# Reshaping a minibinder against a bacterial acyltransferase

We start with an 85-residue minibinder of three helices. Its second helix lies across the target, a bacterial 1-acyl-sn-glycerol-3-phosphate acyltransferase, and the other two add contacts alongside.

Target: MYYIGKFWARLNILLSGVRIEVENIDVIDRQSTYVVMCNHQSYYDVWALIGFLPLQLRWVIKKELRKIPIFGLGYERMGQIFIDRCNPEKAYKSLESAGQKIRNGASVVFFPEGTRSPDGRLLPFKKGGFKIALAAGVPILPATVVGSKDVLPKKSLRLMPGTIRLIIHEPIPLTGWSEANMEGLMDTVKKTIQAGLDTAPEA

Starting design: DEEFVEEMRRLLEEMLELIRRILRRITPGQRELIRRFISAVPTANAIASDVVFVGDYSEEDKEEVIRDLRELAEELRRILEELEQ

Every structure and verdict here comes from computation, with nothing measured at the bench.

Helix 1 follows the target's loop around Pro69 and Phe71. Helix 2 meets the target's His40, Tyr43, Trp47 and Trp59. The next loop approaches its basic Arg85 and Lys126, and helix 3 reaches its Leu157. From here on, the residues we swap are the binder's, and the partners they touch are the target's.

## Leu16Trp + Thr43Leu

Leu16 rests on the target's Phe71, while Thr43 only grazes Leu152 and Leu157. This mutant is a better predicted binder and becomes the best design so far. Trp16 reaches Pro69 as well, and Leu43 settles against both leucines. Extra nonpolar contact probably helps, though we cannot divide the credit.

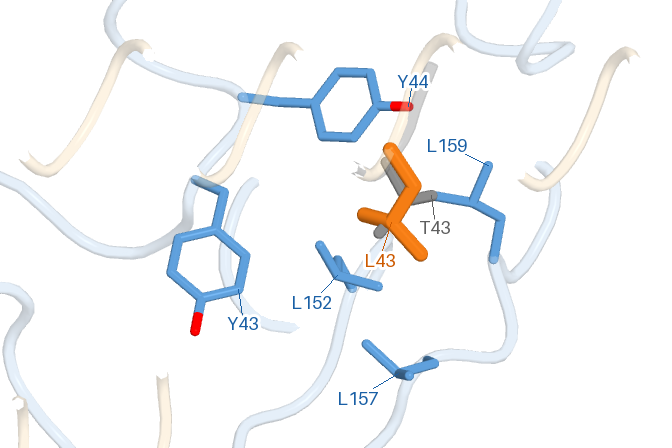
Thr43Leu near Tyr44, Leu152 and Leu157, with the old side chain gray, the new one orange and target residues blue. The close-ups each come from a single predicted structure, whose polar contacts are dashed; some don't hold up in repeat predictions, and the text doesn't count them.

## Ile47Phe + Asp61Glu

Ile47 touches Tyr43, and Asp61 has a hydrogen bond to Thr115 and a salt bridge to Lys154. The pair is expected to reduce affinity. Phe47 finds no new partner, and Glu61 keeps only the hydrogen bond, so the lost bridge may be the cost.

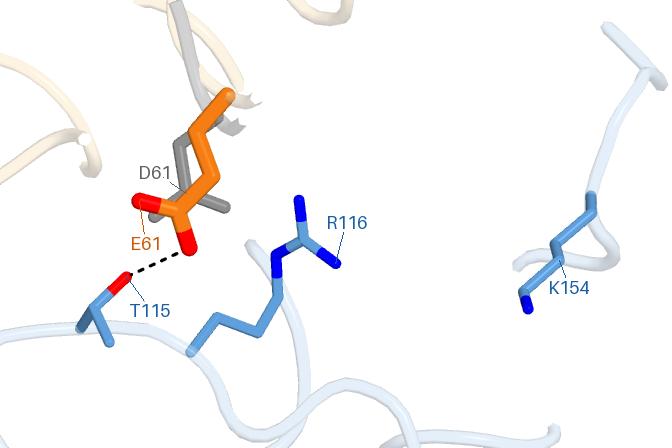
Asp61Glu beside the target's Thr115, Arg116 and Lys154.

## Leu12Asn + Val54Phe + Glu71Lys

Here Leu12 sits on Pro69, Val54 on His40 and Phe111, and Glu71 on Leu157. We get a poorer predicted binder. Phe54 adds Gly114 and Thr115, but helix 1 sheds contacts, perhaps because polar asparagine suits that greasy loop less well.

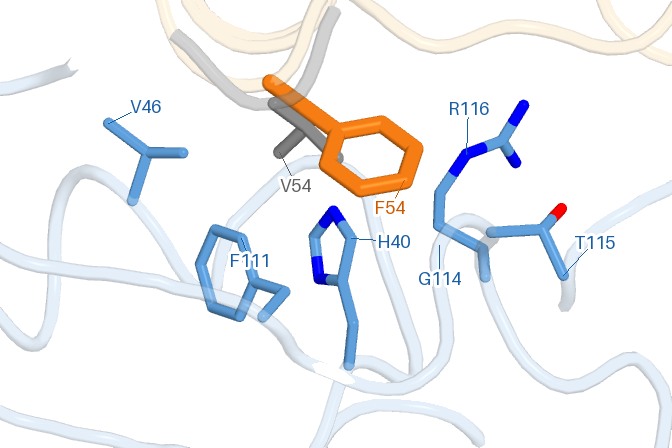
Val54Phe among the target's His40, Phe111, Gly114 and Thr115.

## Ser49Tyr + Asp56Ile + Glu71Met

Ser49, in helix 2, hardly reaches Trp47. Asp56 pairs with Lys126, and Glu71 leans on Leu157. These swaps are expected to enhance affinity, and we carry them forward. Tyr49 contacts Trp47, Ile50, Ile70 and Gly72, while Met71 keeps Leu157. Filling that space with a ring plausibly outweighs the salt bridge that Ile56 gives up.

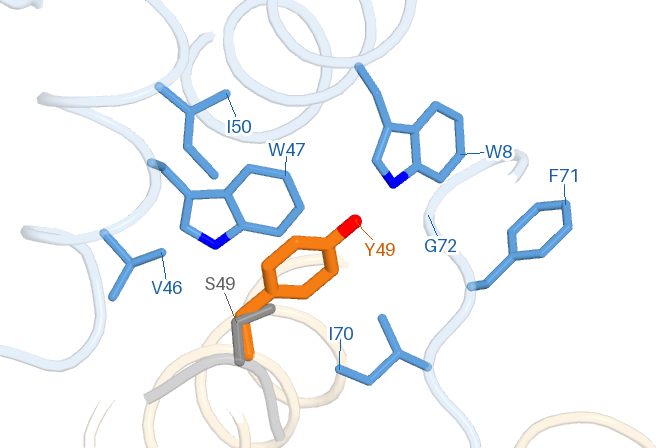
Ser49Tyr with the target's Trp47, Ile50, Ile70 and Gly72.

## Ile56Asp + Tyr57Glu + Leu72Arg

In the binder's loop, Ile56 brushes Lys62 and Tyr57 lies against Gly114 and Thr115. In helix 3, Leu72 touches Leu157. The result is a better predicted binder, our new best design so far. Asp56 bridges to Lys62, Arg85 and Lys126, and Glu57 to Arg116. Arg72 retains Leu157 and hydrogen-bonds to the Ser156 backbone. Matching acids to a basic patch likely contributes.

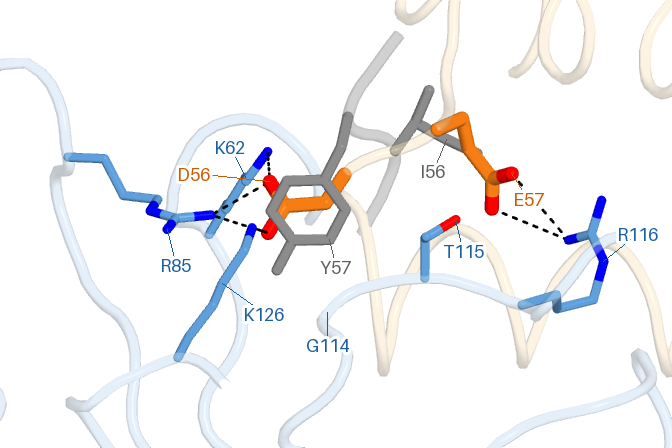
Ile56Asp + Tyr57Glu near the target's Lys62, Arg85, Arg116 and Lys126.

## Trp16Leu + Glu64His

Trp16 now covers Phe71, and the binder's Glu64 just skims Lys155. Changing both is expected to reduce affinity. Leu16 touches Pro69 instead, His64 grazes Tyr43, and the binder's Asp61 loses a salt bridge to Arg116. Either swap could be responsible.

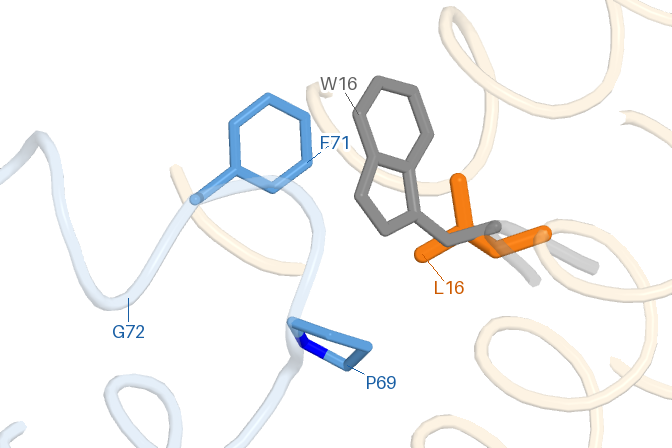
Trp16Leu beside the target's Pro69, Phe71 and Gly72.

## Phe53Tyr + Glu64His

Phe53 nestles among Val46, Trp59, Ile61 and Tyr75, while the binder's Glu64 sits at the interface's edge. Predicted binding is poorer. Tyr53 gains Ile50 and a hydrogen bond to the Glu76 backbone but leaves Tyr75, and His64 has no stable partner. The hydroxyl may be unwelcome, but the histidine clouds that reading.

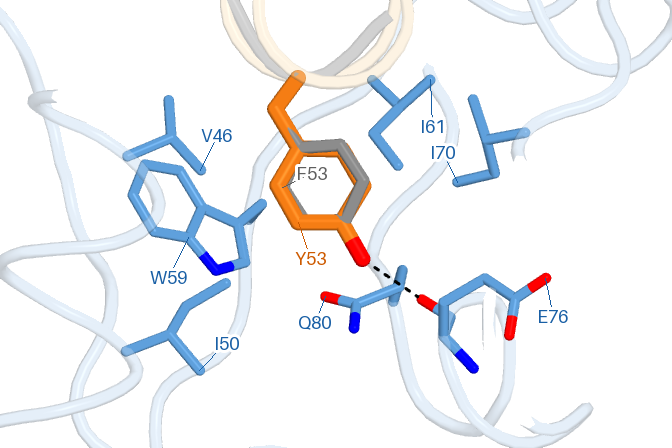
Phe53Tyr among the target's Val46, Trp59, Ile61 and Glu76.

## Glu32His + Glu64His

The binder's Glu32 makes no lasting contact, and its Glu64 very little. This mutant is a poorer predicted binder. Neither histidine engages the target, so direct contacts don't explain it. All three Glu64His mutants lose the bridge from the binder's Asp61 to Arg116, hinting at an indirect effect.

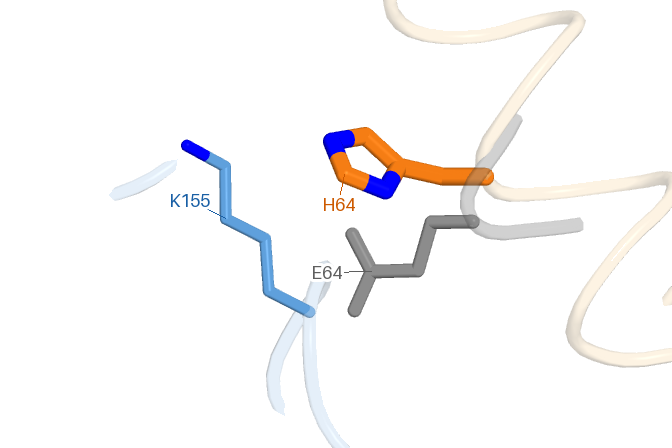
Glu64His near the target's Lys155.

## Pro42Asp + Ala46Leu

Along helix 2, Pro42 touches Leu15, and Ala46 tucks against Tyr43, Tyr44 and Trp47. These swaps are expected to reduce affinity sharply. Asp42 meets Asn12 and hydrogen-bonds to Trp47, and Leu46 keeps the same partners, but the binder's Ile38 and Leu43 lose contacts. Added bulk or charge may be displacing the helix.

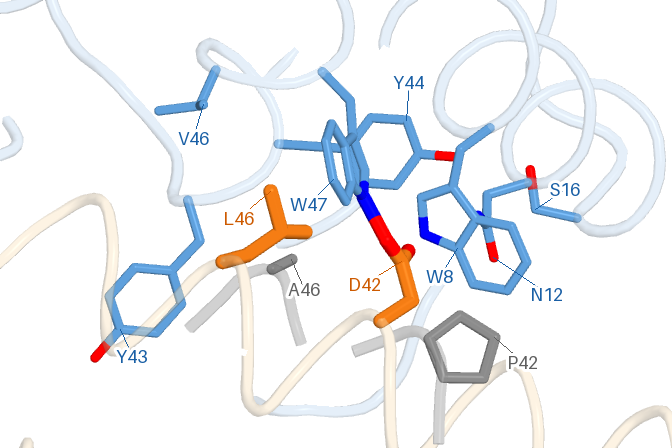
Pro42Asp + Ala46Leu with the target's Asn12, Tyr43, Tyr44 and Trp47.

## Glu13Val + Tyr49Met + Phe53Leu

Glu13 touches Pro69, Tyr49 hydrogen-bonds to Trp8 while lying against Trp47, and Phe53 occupies its nonpolar pocket. Out comes a far poorer predicted binder. Val13 scarcely reaches Pro69, Met49 stays packed but lacks the hydrogen bond, and Leu53 loses Val46 and Tyr75. Hydrophobicity alone seems no substitute for the rings.

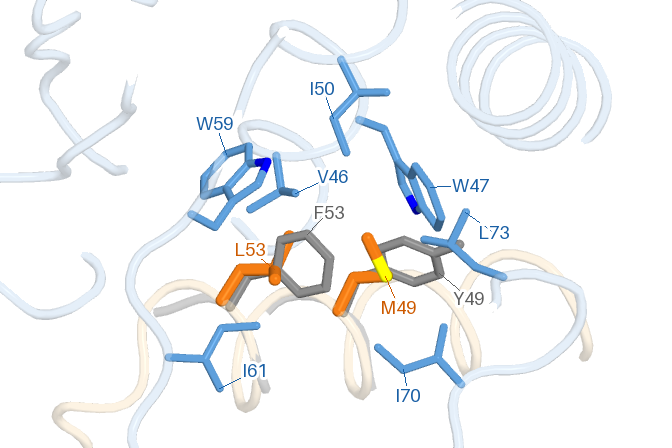
Tyr49Met + Phe53Leu among the target's Val46, Trp47, Trp59 and Ile61.

## Ile47Leu + Val52Phe + Glu57Asp

Ile47 meets Tyr43, Val52 fits among Ile61, Ile68, Ile70 and Tyr75, and Glu57 pairs with Arg116. Expected affinity falls. Leu47 keeps its partner, and Phe52 reaches more residues but loses Tyr75. Asp57 trades the salt bridge for a hydrogen bond to Thr115, so the shorter acid may lack the necessary reach.

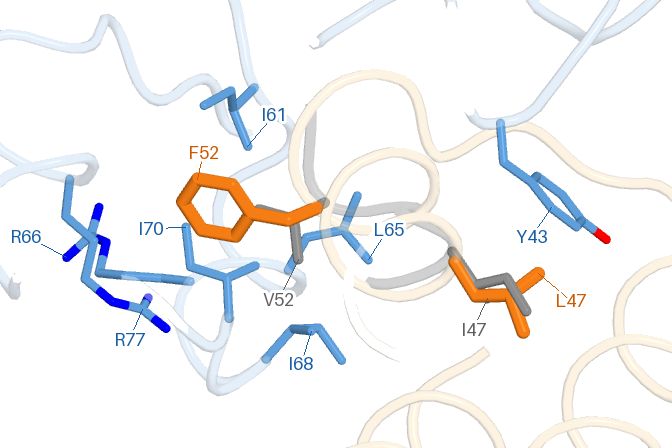
Ile47Leu + Val52Phe with the target's Tyr43, Ile61, Ile68 and Ile70.

## Tyr49Thr + Glu57Tyr + Met71Glu

Tyr49 spans Trp8, Val46, Trp47 and Ile70, Glu57 holds Arg116, and Met71 lies along Lys155, Ser156 and Leu157. Together, the swaps make a much poorer predicted binder. Thr49 retains only Val46 and Trp47, and the other two let go altogether. Losses at three sites probably add up.

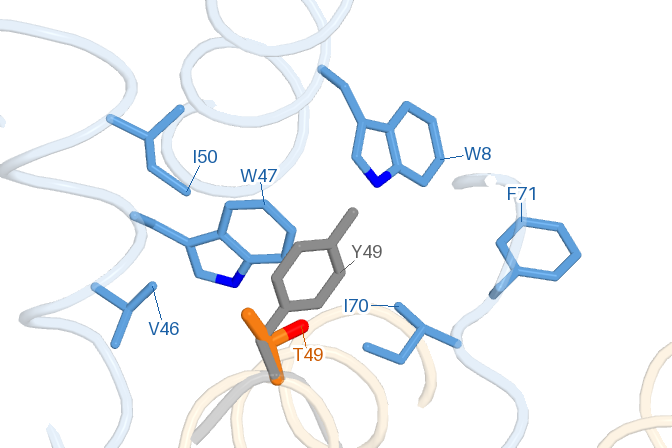
Tyr49Thr beside the target's Trp8, Val46, Trp47 and Ile70.

## Val5Ala + Glu64Gln + Arg72Lys

Val5 touches the target's Glu64, Lys67 and Ile68. The binder's own Glu64 skims Lys155, and Arg72 bonds to the Ser156 backbone. This combination is expected to reduce affinity. Ala5 misses Ile68, Gln64 is unengaged, and Lys72 drops the hydrogen bond, suggesting that even conservative swaps can remove useful contacts.

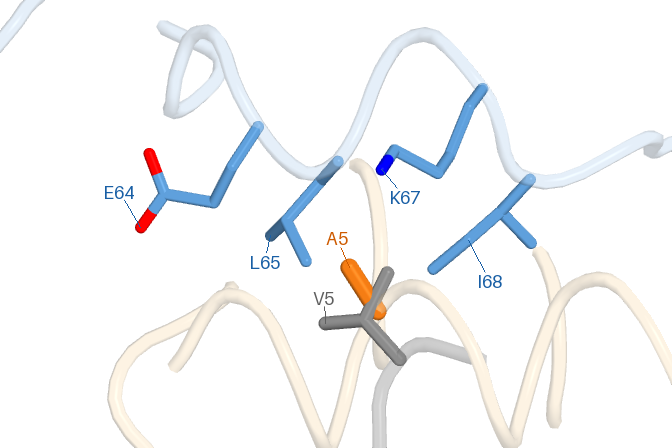
Val5Ala near the target's Glu64, Lys67 and Ile68.

## Leu12Gly + Asp50Asn + Glu57Ala

Leu12 covers Pro69 and Phe71, while Asp50 and Glu57 both pair with Arg116. Predicted affinity drops steeply. Gly12 and Ala57 lose hold of the target, and Asn50 hydrogen-bonds to His40 and the Tyr43 backbone but cannot form a salt bridge. The missing charges likely matter, and glycine may also loosen helix 1.

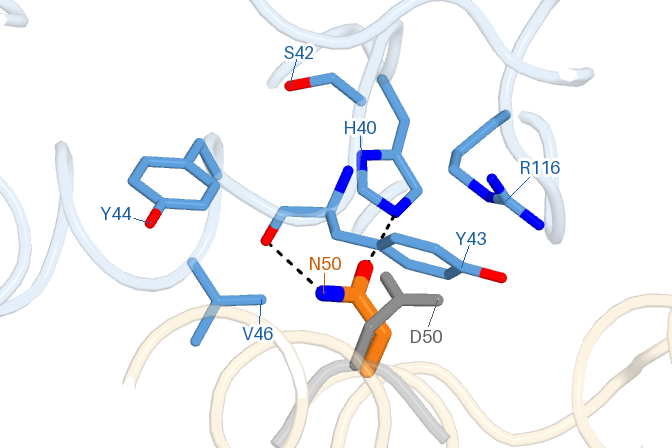
Asp50Asn with the target's His40, Tyr43 and Arg116.

## Gly55Leu + Met71Ile

Gly55, in the loop, lightly brushes Lys62, Leu65 and Gly114, and Met71 runs from Lys155 to Leu157. The mutant is a far poorer predicted binder. Leu55 makes a backbone hydrogen bond to Lys62, while Ile71 keeps only Leu157. Perhaps the turn needs glycine's flexibility, or helix 3 needs methionine's reach.

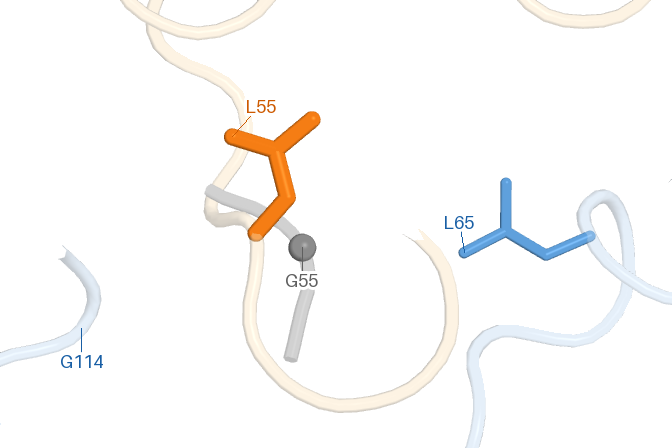
Gly55Leu near the target's Leu65 and Gly114.

## Ile47Leu + Val54Tyr

Ile47 rests on Tyr43, and Val54 on His40 and Phe111. We expect these swaps to reduce affinity greatly. Leu47 keeps Tyr43, and Tyr54 adds hydrogen bonds to the backbone from Gly114 to Arg116, yet the binder's Met71 slips off Lys155 and Ser156. As with Val54Phe, a ring here may disturb the wider fit.

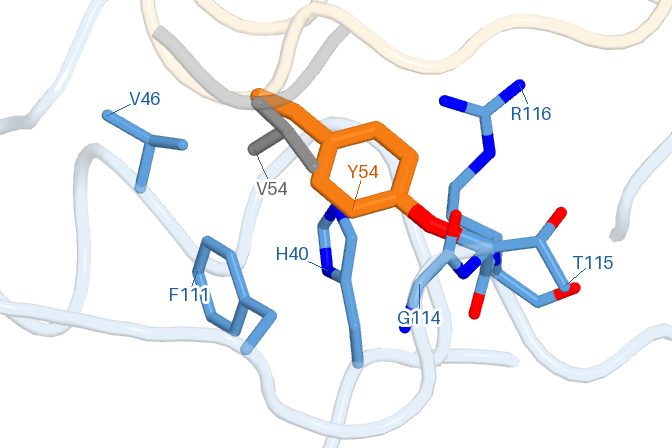
Val54Tyr among the target's His40, Phe111, Gly114, Thr115 and Arg116.

## Arg9Met + Leu12Tyr + Phe53Trp

Arg9 touches Lys67, Leu12 meets Pro69 and Phe71, and Phe53 sits beside Trp59. Predicted binding is much poorer. Met9 adds Pro69, Tyr12 keeps its partners, and Trp53 adds Ile50 and Met78, but the binder's Val5, Leu43 and Asp61 lose contacts. The larger rings may be shifting the binder.

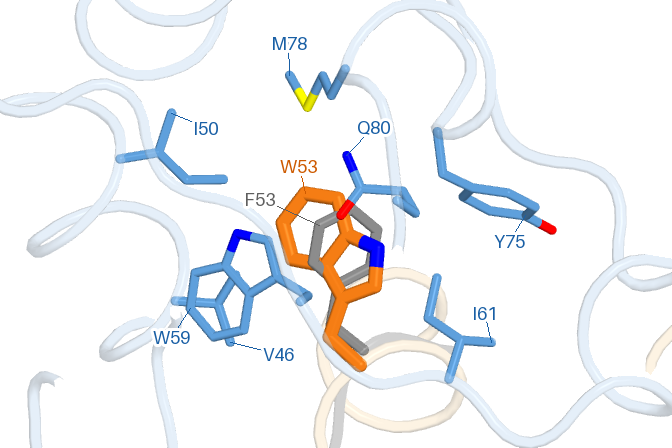
Phe53Trp among the target's Ile50, Trp59, Tyr75 and Met78.

## Leu16Trp + Thr43Leu + Ser49Tyr + Tyr57Glu + Glu71Met + Leu72Arg

The best design overall is the fifth mutant, which carries these six swaps and has Asp56 restored. It is a far better predicted binder than the start, with a confidently modelled interface.

Final design: DEEFVEEMRRLLEEMWELIRRILRRITPGQRELIRRFISAVPLANAIAYDVVFVGDESEEDKEEVIRDLRMRAEELRRILEELEQ

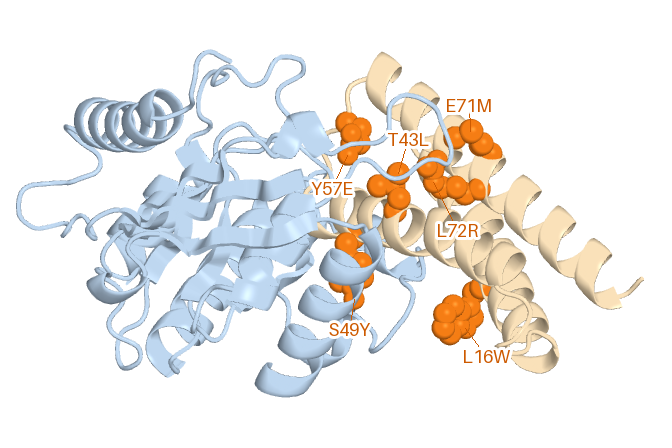
The final complex, with the target pale blue, the binder pale orange and side chains that differ from the start as orange spheres.

So what does this target want? Our swaps came in groups, so lessons about single positions are inferences. At the center, the predictions favor a binder with aromatic Tyr49 and Phe53, flanked by compact Ala46, Val52 and Val54. They favor acidic Asp50, Asp56, Glu57 and Asp61 facing the target's basic patch, with glycine at 55. At the edges, they favor nonpolar Leu12, Trp16, Leu43 and Met71, with Arg72 reaching the target's backbone.

They disfavor designs that remove those acids or the binder's Glu64, replace the central rings, or put bulk in the compact positions. A larger side chain often touches more of the target while the design as a whole becomes a poorer predicted binder.